# Antibody Fv variants against a phosphopantetheine-binding protein

Target, a phosphopantetheine-binding protein from Alphaproteobacteria: MTELEIELRALIIEVLNLEDLTEDEIGVEDDLFSDDGIALDSIDALELGVAVQKKYGVKLEPKDEKLQKYFQNIRLLAELIEMRR

Starting Fv, with heavy (H:) and light (L:) chains each numbered sequentially: VH: QVQLVQSGAEVKKPGASVKVSCKAFGYTFSKYILHWVRQAPGQGLEWVGWIWSEIDLINYAQKFQGRVTMTRDTSISTAYMELSRLRSDDTAVYYCARASHRSRALVIWGQGTMVTVSS VL: DIQMTQSPSSVSASVGDRVTIACRASESISKRLNWYQQRPGKAPQLLIYAASSLQSGVPSRFSGSGSGTDFTLTINSLQPEDFATYYCQQTLGLTTTFGGGTKLEIK

Co-folded model of the target and the binder:
């Protein structure tokens, strides 16, 4: 698990106010939108995207079809950030 | 105490515009999505749109695209909804309501603003 | 847009009755559904969020169930203050839609 992946776990919990979860309860390949998991919604994805854009200085387009894929889990989101910073 | 307080009733002629205000108390205004929902007399609830000040995003219901403008002044914790080119079927009570973070439920509602459009 | 169909449009019942109200989504919305009560002349009030979770301060005679497309609000022992109009609301995605409402009237 990379340092960026660790940071993203913390960011997700803080920004989305997920106070009932600890960082070690979120796997980097866990589907963030699965009903069986954290169950994030499209508005959560917007909020996370803005926070990522502000923290890492990357440009994220909400309508980008590839962006929906990269928000699926922490590993994919970290790959997107590395690609675009 | 968390509450939303709206501007007073308006009477307008067809073709005019109306701007309704919604002032927030007791919470950090920019942190929460604020919805506008209307209800024509004797009818159901109809979503108009939402504004999220912290991330500077606005989303309108397709029916209102091109006629509605949502704005805010964060220095006075106030949101505005302006509806243009009014028609008689825009006569309704207009509510602002704050969404909860996780469930997106509208937990806190304003008292409503009656807008009457008549010739 | 996701369409929400509520049934029945009205129901007559007596105090003490068990009443059920249905809401159907035009596509799966998982558990992303809320229920509201609106008394005449008042703003709506949240009863149930996330299909089945009871809002703080709401009496336990109210319950919600369902997932996917079919949802039910149940009132187990109808009280005089429960005569109101009830709305479901879907919250999937970036938009939201209300059902047409169900008016609960005293018999």
């Amino acid at each position: 698990m990379t340092e960026l992946e660790i940071e993203l776990r913390a960011l997700i919990i803080e920004v989305l106010n997920l106070e009932d979860l600890t960082e070690d309860e979120i796997g980097v390949e866990d589907d963030l939108f699965s009903d069986d998991g954290i169950a994030l919604d499209s508005i959560d994805a917007l909020e996370l995207g803005v926070a990522v854009q502000k923290k890492y200085g990357v440009k994220l387009e909400p309508k980008d079809e590839k962006l929906q894929k990269y928000f699926q889990n922490i590993r994919l989101l970290a790959e997107l950030i590395e690609m675009r910073r | 105490q968390v509450q939303l307080v709206q501007s007073g009733a308006e009477v307008k002629k067809p073709g005019a515009s109306v701007k309704v205000s919604c002032k927030a108390f007791g919470y950090t205004f920019s942190k929460y999505i604020l919805h506008w929902v209307r209800q024509a007399p004797g009818q159901g609830l109809e979503w108009v749109g939402w504004i999220w000040s912290e991330i500077d995003l606005i989303n309108y219901a397709q029916k209102f695209q091109g006629r509605v403008t949502m704005t805010r002044d964060t220095s006075i914790s106030t949101a505005y909804m302006e509806l243009s080119r009014l028609r008689s079927d825009d006569t309704a009570v207009y509510y602002c309501a704050r969404a909860s973070h996780r469930s997106r439920a509208l937990v806190i509602w304003g008292q409503g603003t009656m807008v009457t459009v008549s010739s | 847009d996701i369409q929400m169909t509520q049934s029945p449009s009205s129901v007559s019942a007596s105090v003490g009755d068990r009443v059920t109200i249905a809401c159907r989504a035009s596509e799966s919305i998982s558990k992303r559904l809320n229920w509201y009560q609106q008394r005449p002349g008042k703003a709506p009030q949240l009863l149930i969020y996330a299909a089945s979770s009871l809002q703080s301060g709401v009496p336990s005679r109210f319950s919600g169930s369902g997932s996917g497309t079919d949802f039910t609000l149940t009132i187990n022992s109808l009280q005089p203050e429960d005569f109101a109009t009830y709305y479901c609301q879907q919250t999937l995605g970036l938009t939201t839609t209300f059902g047409g409402g169900t008016k609960l009237e005293i018999k």

All structures and binding changes described here were predicted by computation, and none was measured.

## Trial 1: H:R104→D

H:R104→D in CDR-H3 greatly reduced predicted binding. The arginine had formed salt bridges with target D41 and D44 and rested against I43, whereas the variant could not be placed reliably on the target. Aspartate probably turned attraction to the two carboxylates into repulsion. The starting design remained the parent.

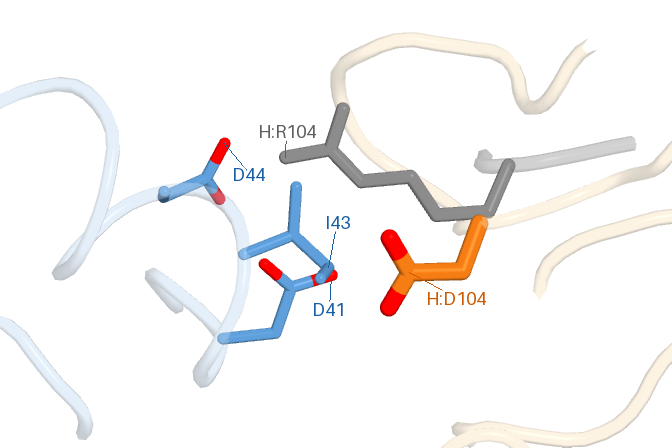
H:R104→D is shown with target D41, I43 and D44, with the old side chain gray, the new one orange and target residues blue. The close-ups each come from a single predicted structure, whose polar contacts are dashed; the discussion ignores those that don't recur across predictions.

## Trial 2: H:S53→T

H:S53→T in CDR-H2 was predicted to be neutral and was not kept. Neither side chain made steady contact with the target. Elsewhere, H:W50 met target I43, H:H101 met N17, and H:R102 moved its salt bridge from D44 to D20, to no apparent net advantage.

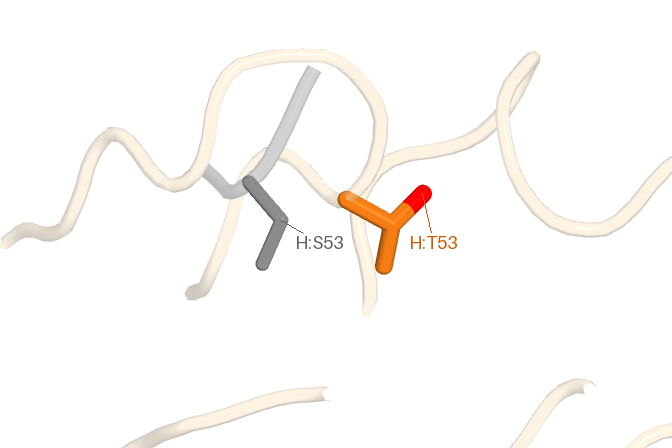
H:S53→T is shown with no target residue near enough to draw.

## Trial 3: H:E54→K

With H:E54→K in CDR-H2, predicted binding was improved, and the variant became the parent. The glutamate had only grazed target K54. The new lysine lay against target E47, formed a salt bridge with it and donated a hydrogen bond to the V15 backbone. Placing a positive charge beside this acid apparently outweighed the loss of a hydrogen bond from H:R102 to the target I38 backbone.

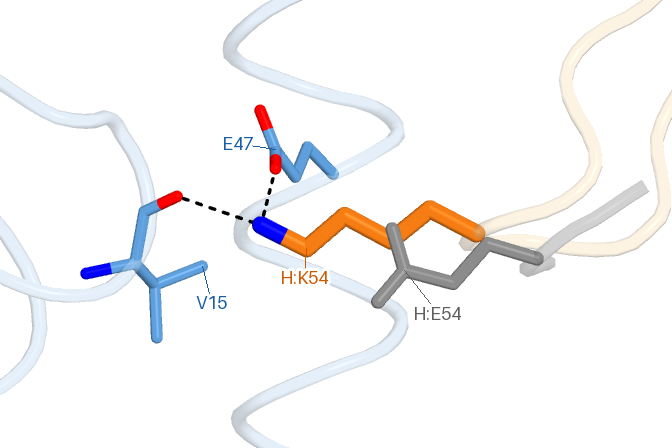
H:E54→K is shown with target V15 and E47.

## Trial 4: H:R104→A

The H:R104→A variant was a far poorer predicted binder than its parent. Alanine removed the side chain that had bridged target D41 and D44 and covered I43, and no dependable binding mode emerged. Because alanine adds no negative charge, losing the arginine appeared to be damaging even without repulsion.

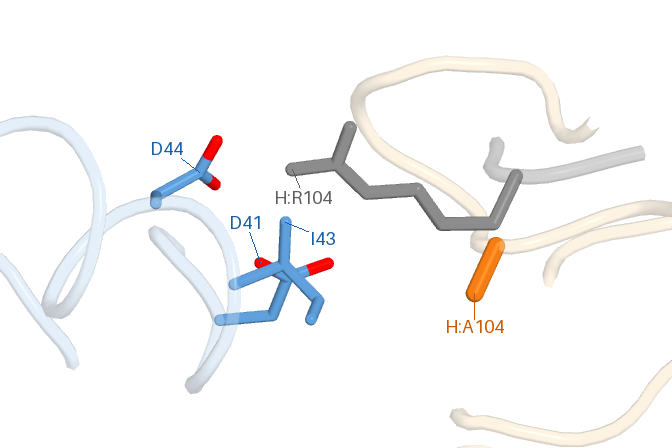
H:R104→A is shown with target D41, I43 and D44.

## Trial 5: H:K54→F

Predicted binding was weaker after H:K54→F. Phenylalanine still leaned on target E47, but its ring could supply neither the salt bridge nor the hydrogen bond to the V15 backbone. Although H:R102 regained its bond to the I38 backbone, this did not compensate. The value of the lysine probably lay in its charged tip.

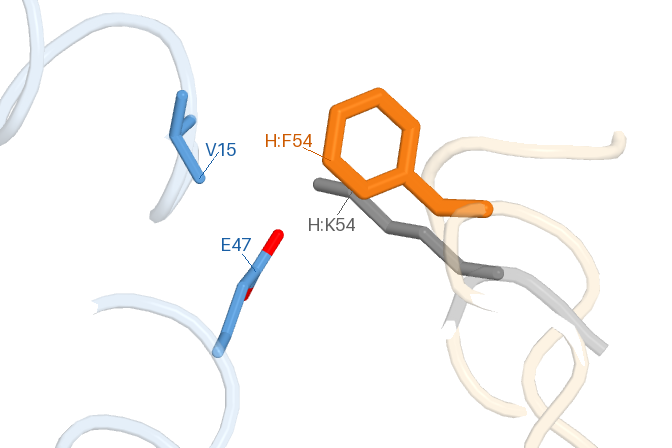
H:K54→F is shown with target V15 and E47.

## Trial 6: H:W52→V

H:W52→V in CDR-H2 left predicted binding essentially unchanged, and the parent was retained. Tryptophan had touched target I43 and E47, while the smaller valine reached only E47. H:I33 also lost I43, H:K54 lost its salt bridge to E47, and L:R32 lost its bond to the A39 backbone. A hydrogen bond from H:R102 to the I38 backbone and a salt bridge from L:R32 to D35 may have offset these losses.

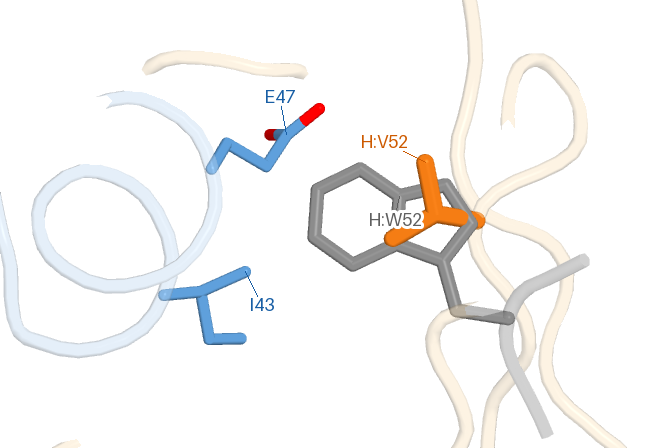
H:W52→V is shown with target I43 and E47.

## Trial 7: H:R104→D

H:R104→D, now made in the parent carrying H:K54, was again predicted to be strongly deleterious. Without the arginine's contacts to target D41, I43 and D44, the complex could not be modelled with confidence. The added salt bridge at E47 evidently could not rescue an acid facing two other acids.

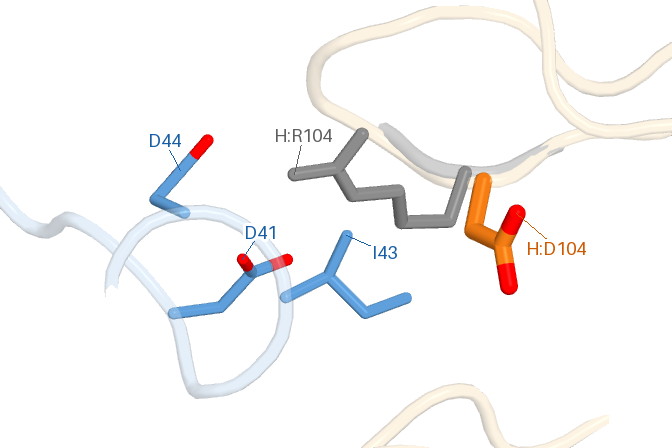
H:R104→D is laid onto the earlier design's pose, with target D41, I43 and D44.

## Trial 8: L:R32→Y

The CDR-L1 variant L:R32→Y was predicted to bind much more weakly. Arginine had lain against target D41, paired with its charge and hydrogen-bonded to the A39 backbone. With tyrosine, the Fv had no well-defined position on the target. Either the lost charge or the bulky, rigid ring could have been responsible.

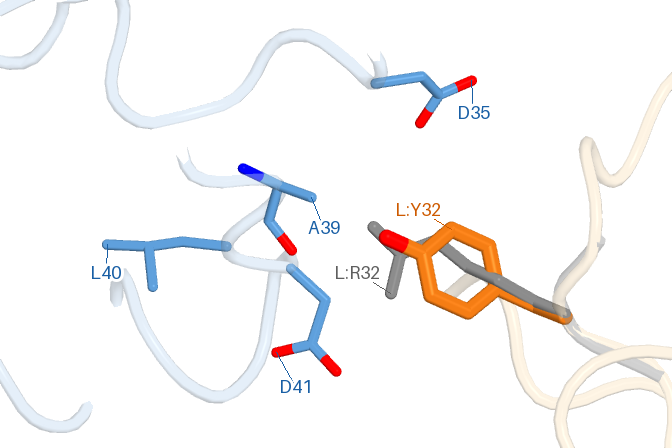
L:R32→Y is laid onto the earlier design's pose, with target D35, A39, L40 and D41.

## Trial 9: H:R104→M

H:R104→M reduced predicted binding, though less severely than alanine or aspartate had. Methionine kept the contact with target I43 but gave up the salt bridges to D41 and D44. L:R32 also lost its bridge to D41, while L:L94 reached target K63. The long nonpolar side chain plausibly stood in for the stem of arginine, leaving the charged end unreplaced.

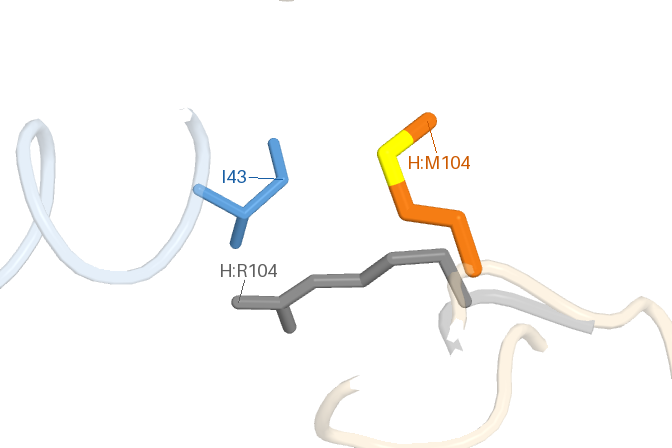
H:R104→M is shown with target I43, with the old binder laid onto the new pose.

## Trial 10: L:R32→K

Predicted binding was about the same with L:R32→K, which was not carried forward. Lysine only brushed target A39 and D41, where arginine had made a hydrogen bond and a salt bridge. Set beside the tyrosine result, this suggested that a flexible, positive side chain near the acidic loop mattered more than those particular bonds.

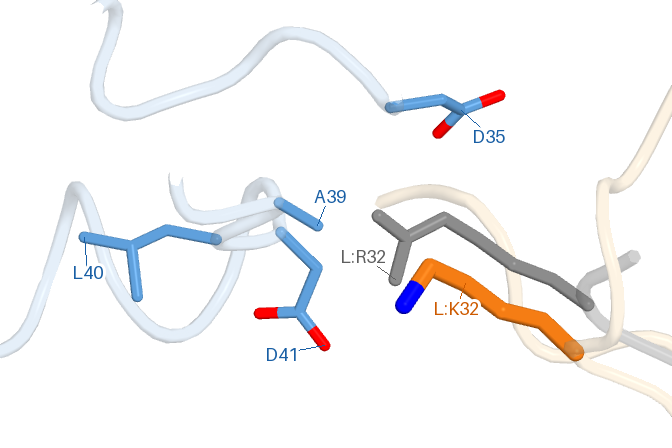
L:R32→K is shown with target D35, A39, L40 and D41.

## Trial 11: H:I33→V

H:I33→V in CDR-H1 gave a poorer predicted binder. Isoleucine had packed against target I43, which valine, one carbon smaller, scarcely reached. New interactions of H:R102 with the I38 backbone and L:R32 with D35 did not make up the difference. Close hydrophobic contact at this spot therefore seemed to count.

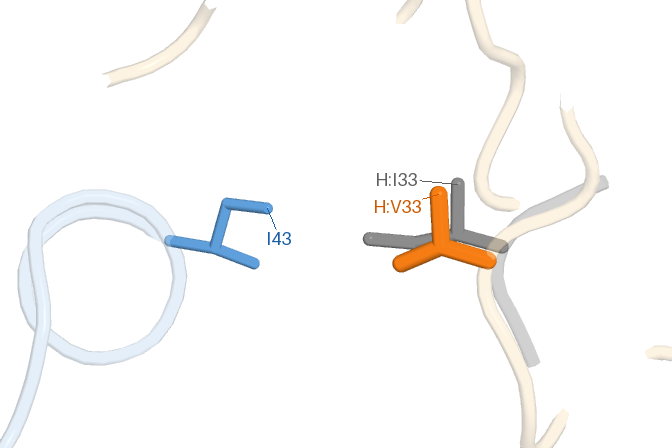
H:I33→V is shown with target I43.

## Trial 12: H:W52→F

The H:W52→F variant was predicted to bind much more tightly and became the parent, with H:K54 retained. Phenylalanine contacted target I43 and E47, just as tryptophan had. H:R102 recovered its bond to the I38 backbone, while L:R32 lost its packing and salt bridge with D41.

These contacts did not explain so large a gain. One possibility was that phenylalanine fitted more comfortably than tryptophan while still reaching I43, which valine had not.

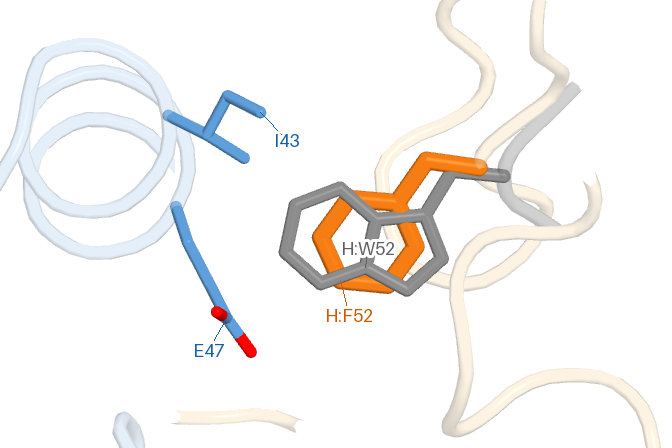
H:W52→F is shown with target I43 and E47.

## Trial 13: H:H101→L

H:H101→L in CDR-H3 was predicted to be beneficial and joined H:F52 and H:K54 in the parent. Both histidine and leucine sat against target N17, so the contact changes lay elsewhere. H:R102 exchanged its salt bridge to D20 for one to D44, and its backbone hydrogen bond moved from I38 to L16. L:R32 regained its bridge to D41. Leucine may have helped indirectly, by settling the loop so that the neighbouring arginine was better placed.

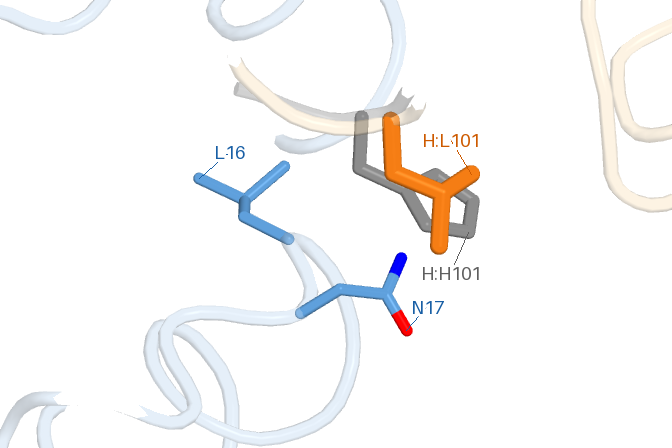
H:H101→L is shown with target L16 and N17.

## Trial 14: H:I55→T

Predicted binding was far weaker with H:I55→T in CDR-H2. Isoleucine had spanned L46, E47 and V50 along a target helix. Threonine kept the latter two but lost L46, and H:F52 came away from I43. A smaller side chain bearing a hydroxyl was probably a poor match for this largely nonpolar helix face.

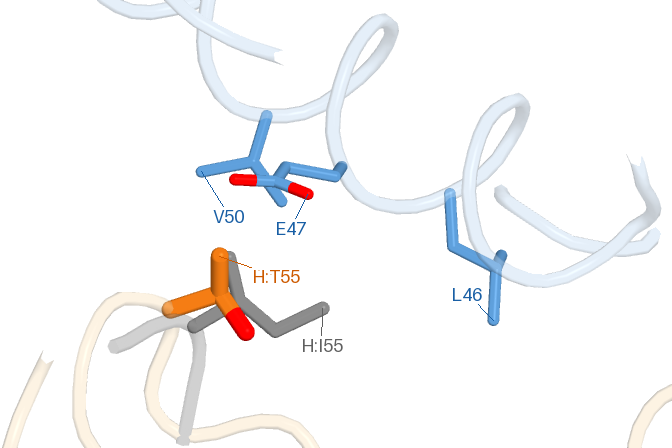
H:I55→T is shown with target L46, E47 and V50.

## Trial 15: L:S30→D

L:S30→D in CDR-L1 was predicted to be deleterious. The serine had hydrogen-bonded to target D35. Aspartate stayed in contact with D35 but replaced a hydrogen-bond donor with a like charge, making repulsion and the lost bond the likely causes.

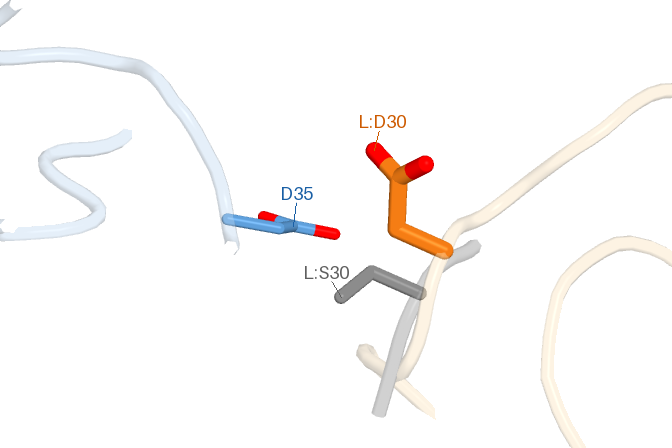
L:S30→D is shown with target D35.

## Trial 16: H:R104→H

H:R104→H sharply reduced predicted binding. Histidine still touched target I43 and made a hydrogen bond to D41, but the salt bridges to D41 and D44 were gone. Being shorter and mostly uncharged at neutral pH, it probably could not satisfy the acidic pair. Why it fared worse than methionine was not clear from the contacts, and the two mutations were made in different parents.

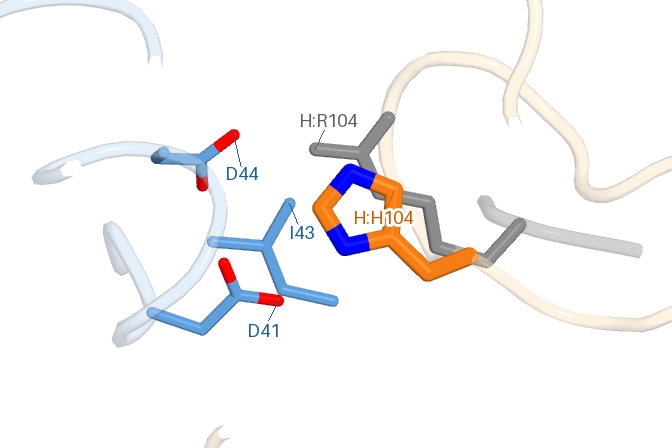
H:R104→H is shown with target D41, I43 and D44.

## Final design: H:W52→F + H:E54→K + H:H101→L

The best design of the series carried H:W52→F + H:E54→K + H:H101→L. Its interface was modelled with confidence, and its predicted binding was far stronger than that of the starting Fv.

Final sequence: VH: QVQLVQSGAEVKKPGASVKVSCKAFGYTFSKYILHWVRQAPGQGLEWVGWIFSKIDLINYAQKFQGRVTMTRDTSISTAYMELSRLRSDDTAVYYCARASLRSRALVIWGQGTMVTVSS VL: DIQMTQSPSSVSASVGDRVTIACRASESISKRLNWYQQRPGKAPQLLIYAASSLQSGVPSRFSGSGSGTDFTLTINSLQPEDFATYYCQQTLGLTTTFGGGTKLEIK

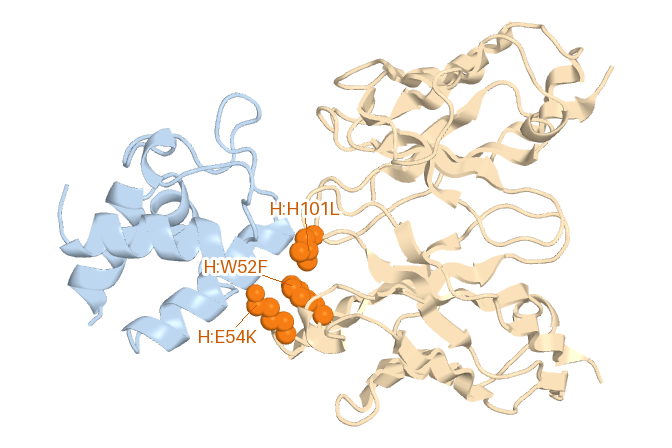
The whole final complex is shown with the target pale blue, the binder pale orange and the side chains that differ from the start as orange spheres.

## What the predictions favored

The predictions favored nonpolar side chains over target I43, L46 and V50. Isoleucine was preferred at H:33 and H:55, and phenylalanine at H:52 outperformed both a larger and a smaller residue. H:W50, H:L57 and L:L94 also covered this helix face but were not varied. Beside target N17, leucine was preferred to histidine at H:101.

Around that patch, the target's acids called for positive charges and hydrogen-bond donors. H:R104, paired with D41 and D44, tolerated none of the replacements tried. H:K54 engaged E47, L:S30 bonded to D35, and L:32 accepted arginine or lysine near D41. H:R102 also reached D44, although no mutation tested its contribution.

The changes to avoid, by these predictions, were acids at H:54, H:104 or L:30, uncharged replacements at H:54, H:104 or L:32, and trimming H:I33 to valine or H:I55 to the polar threonine.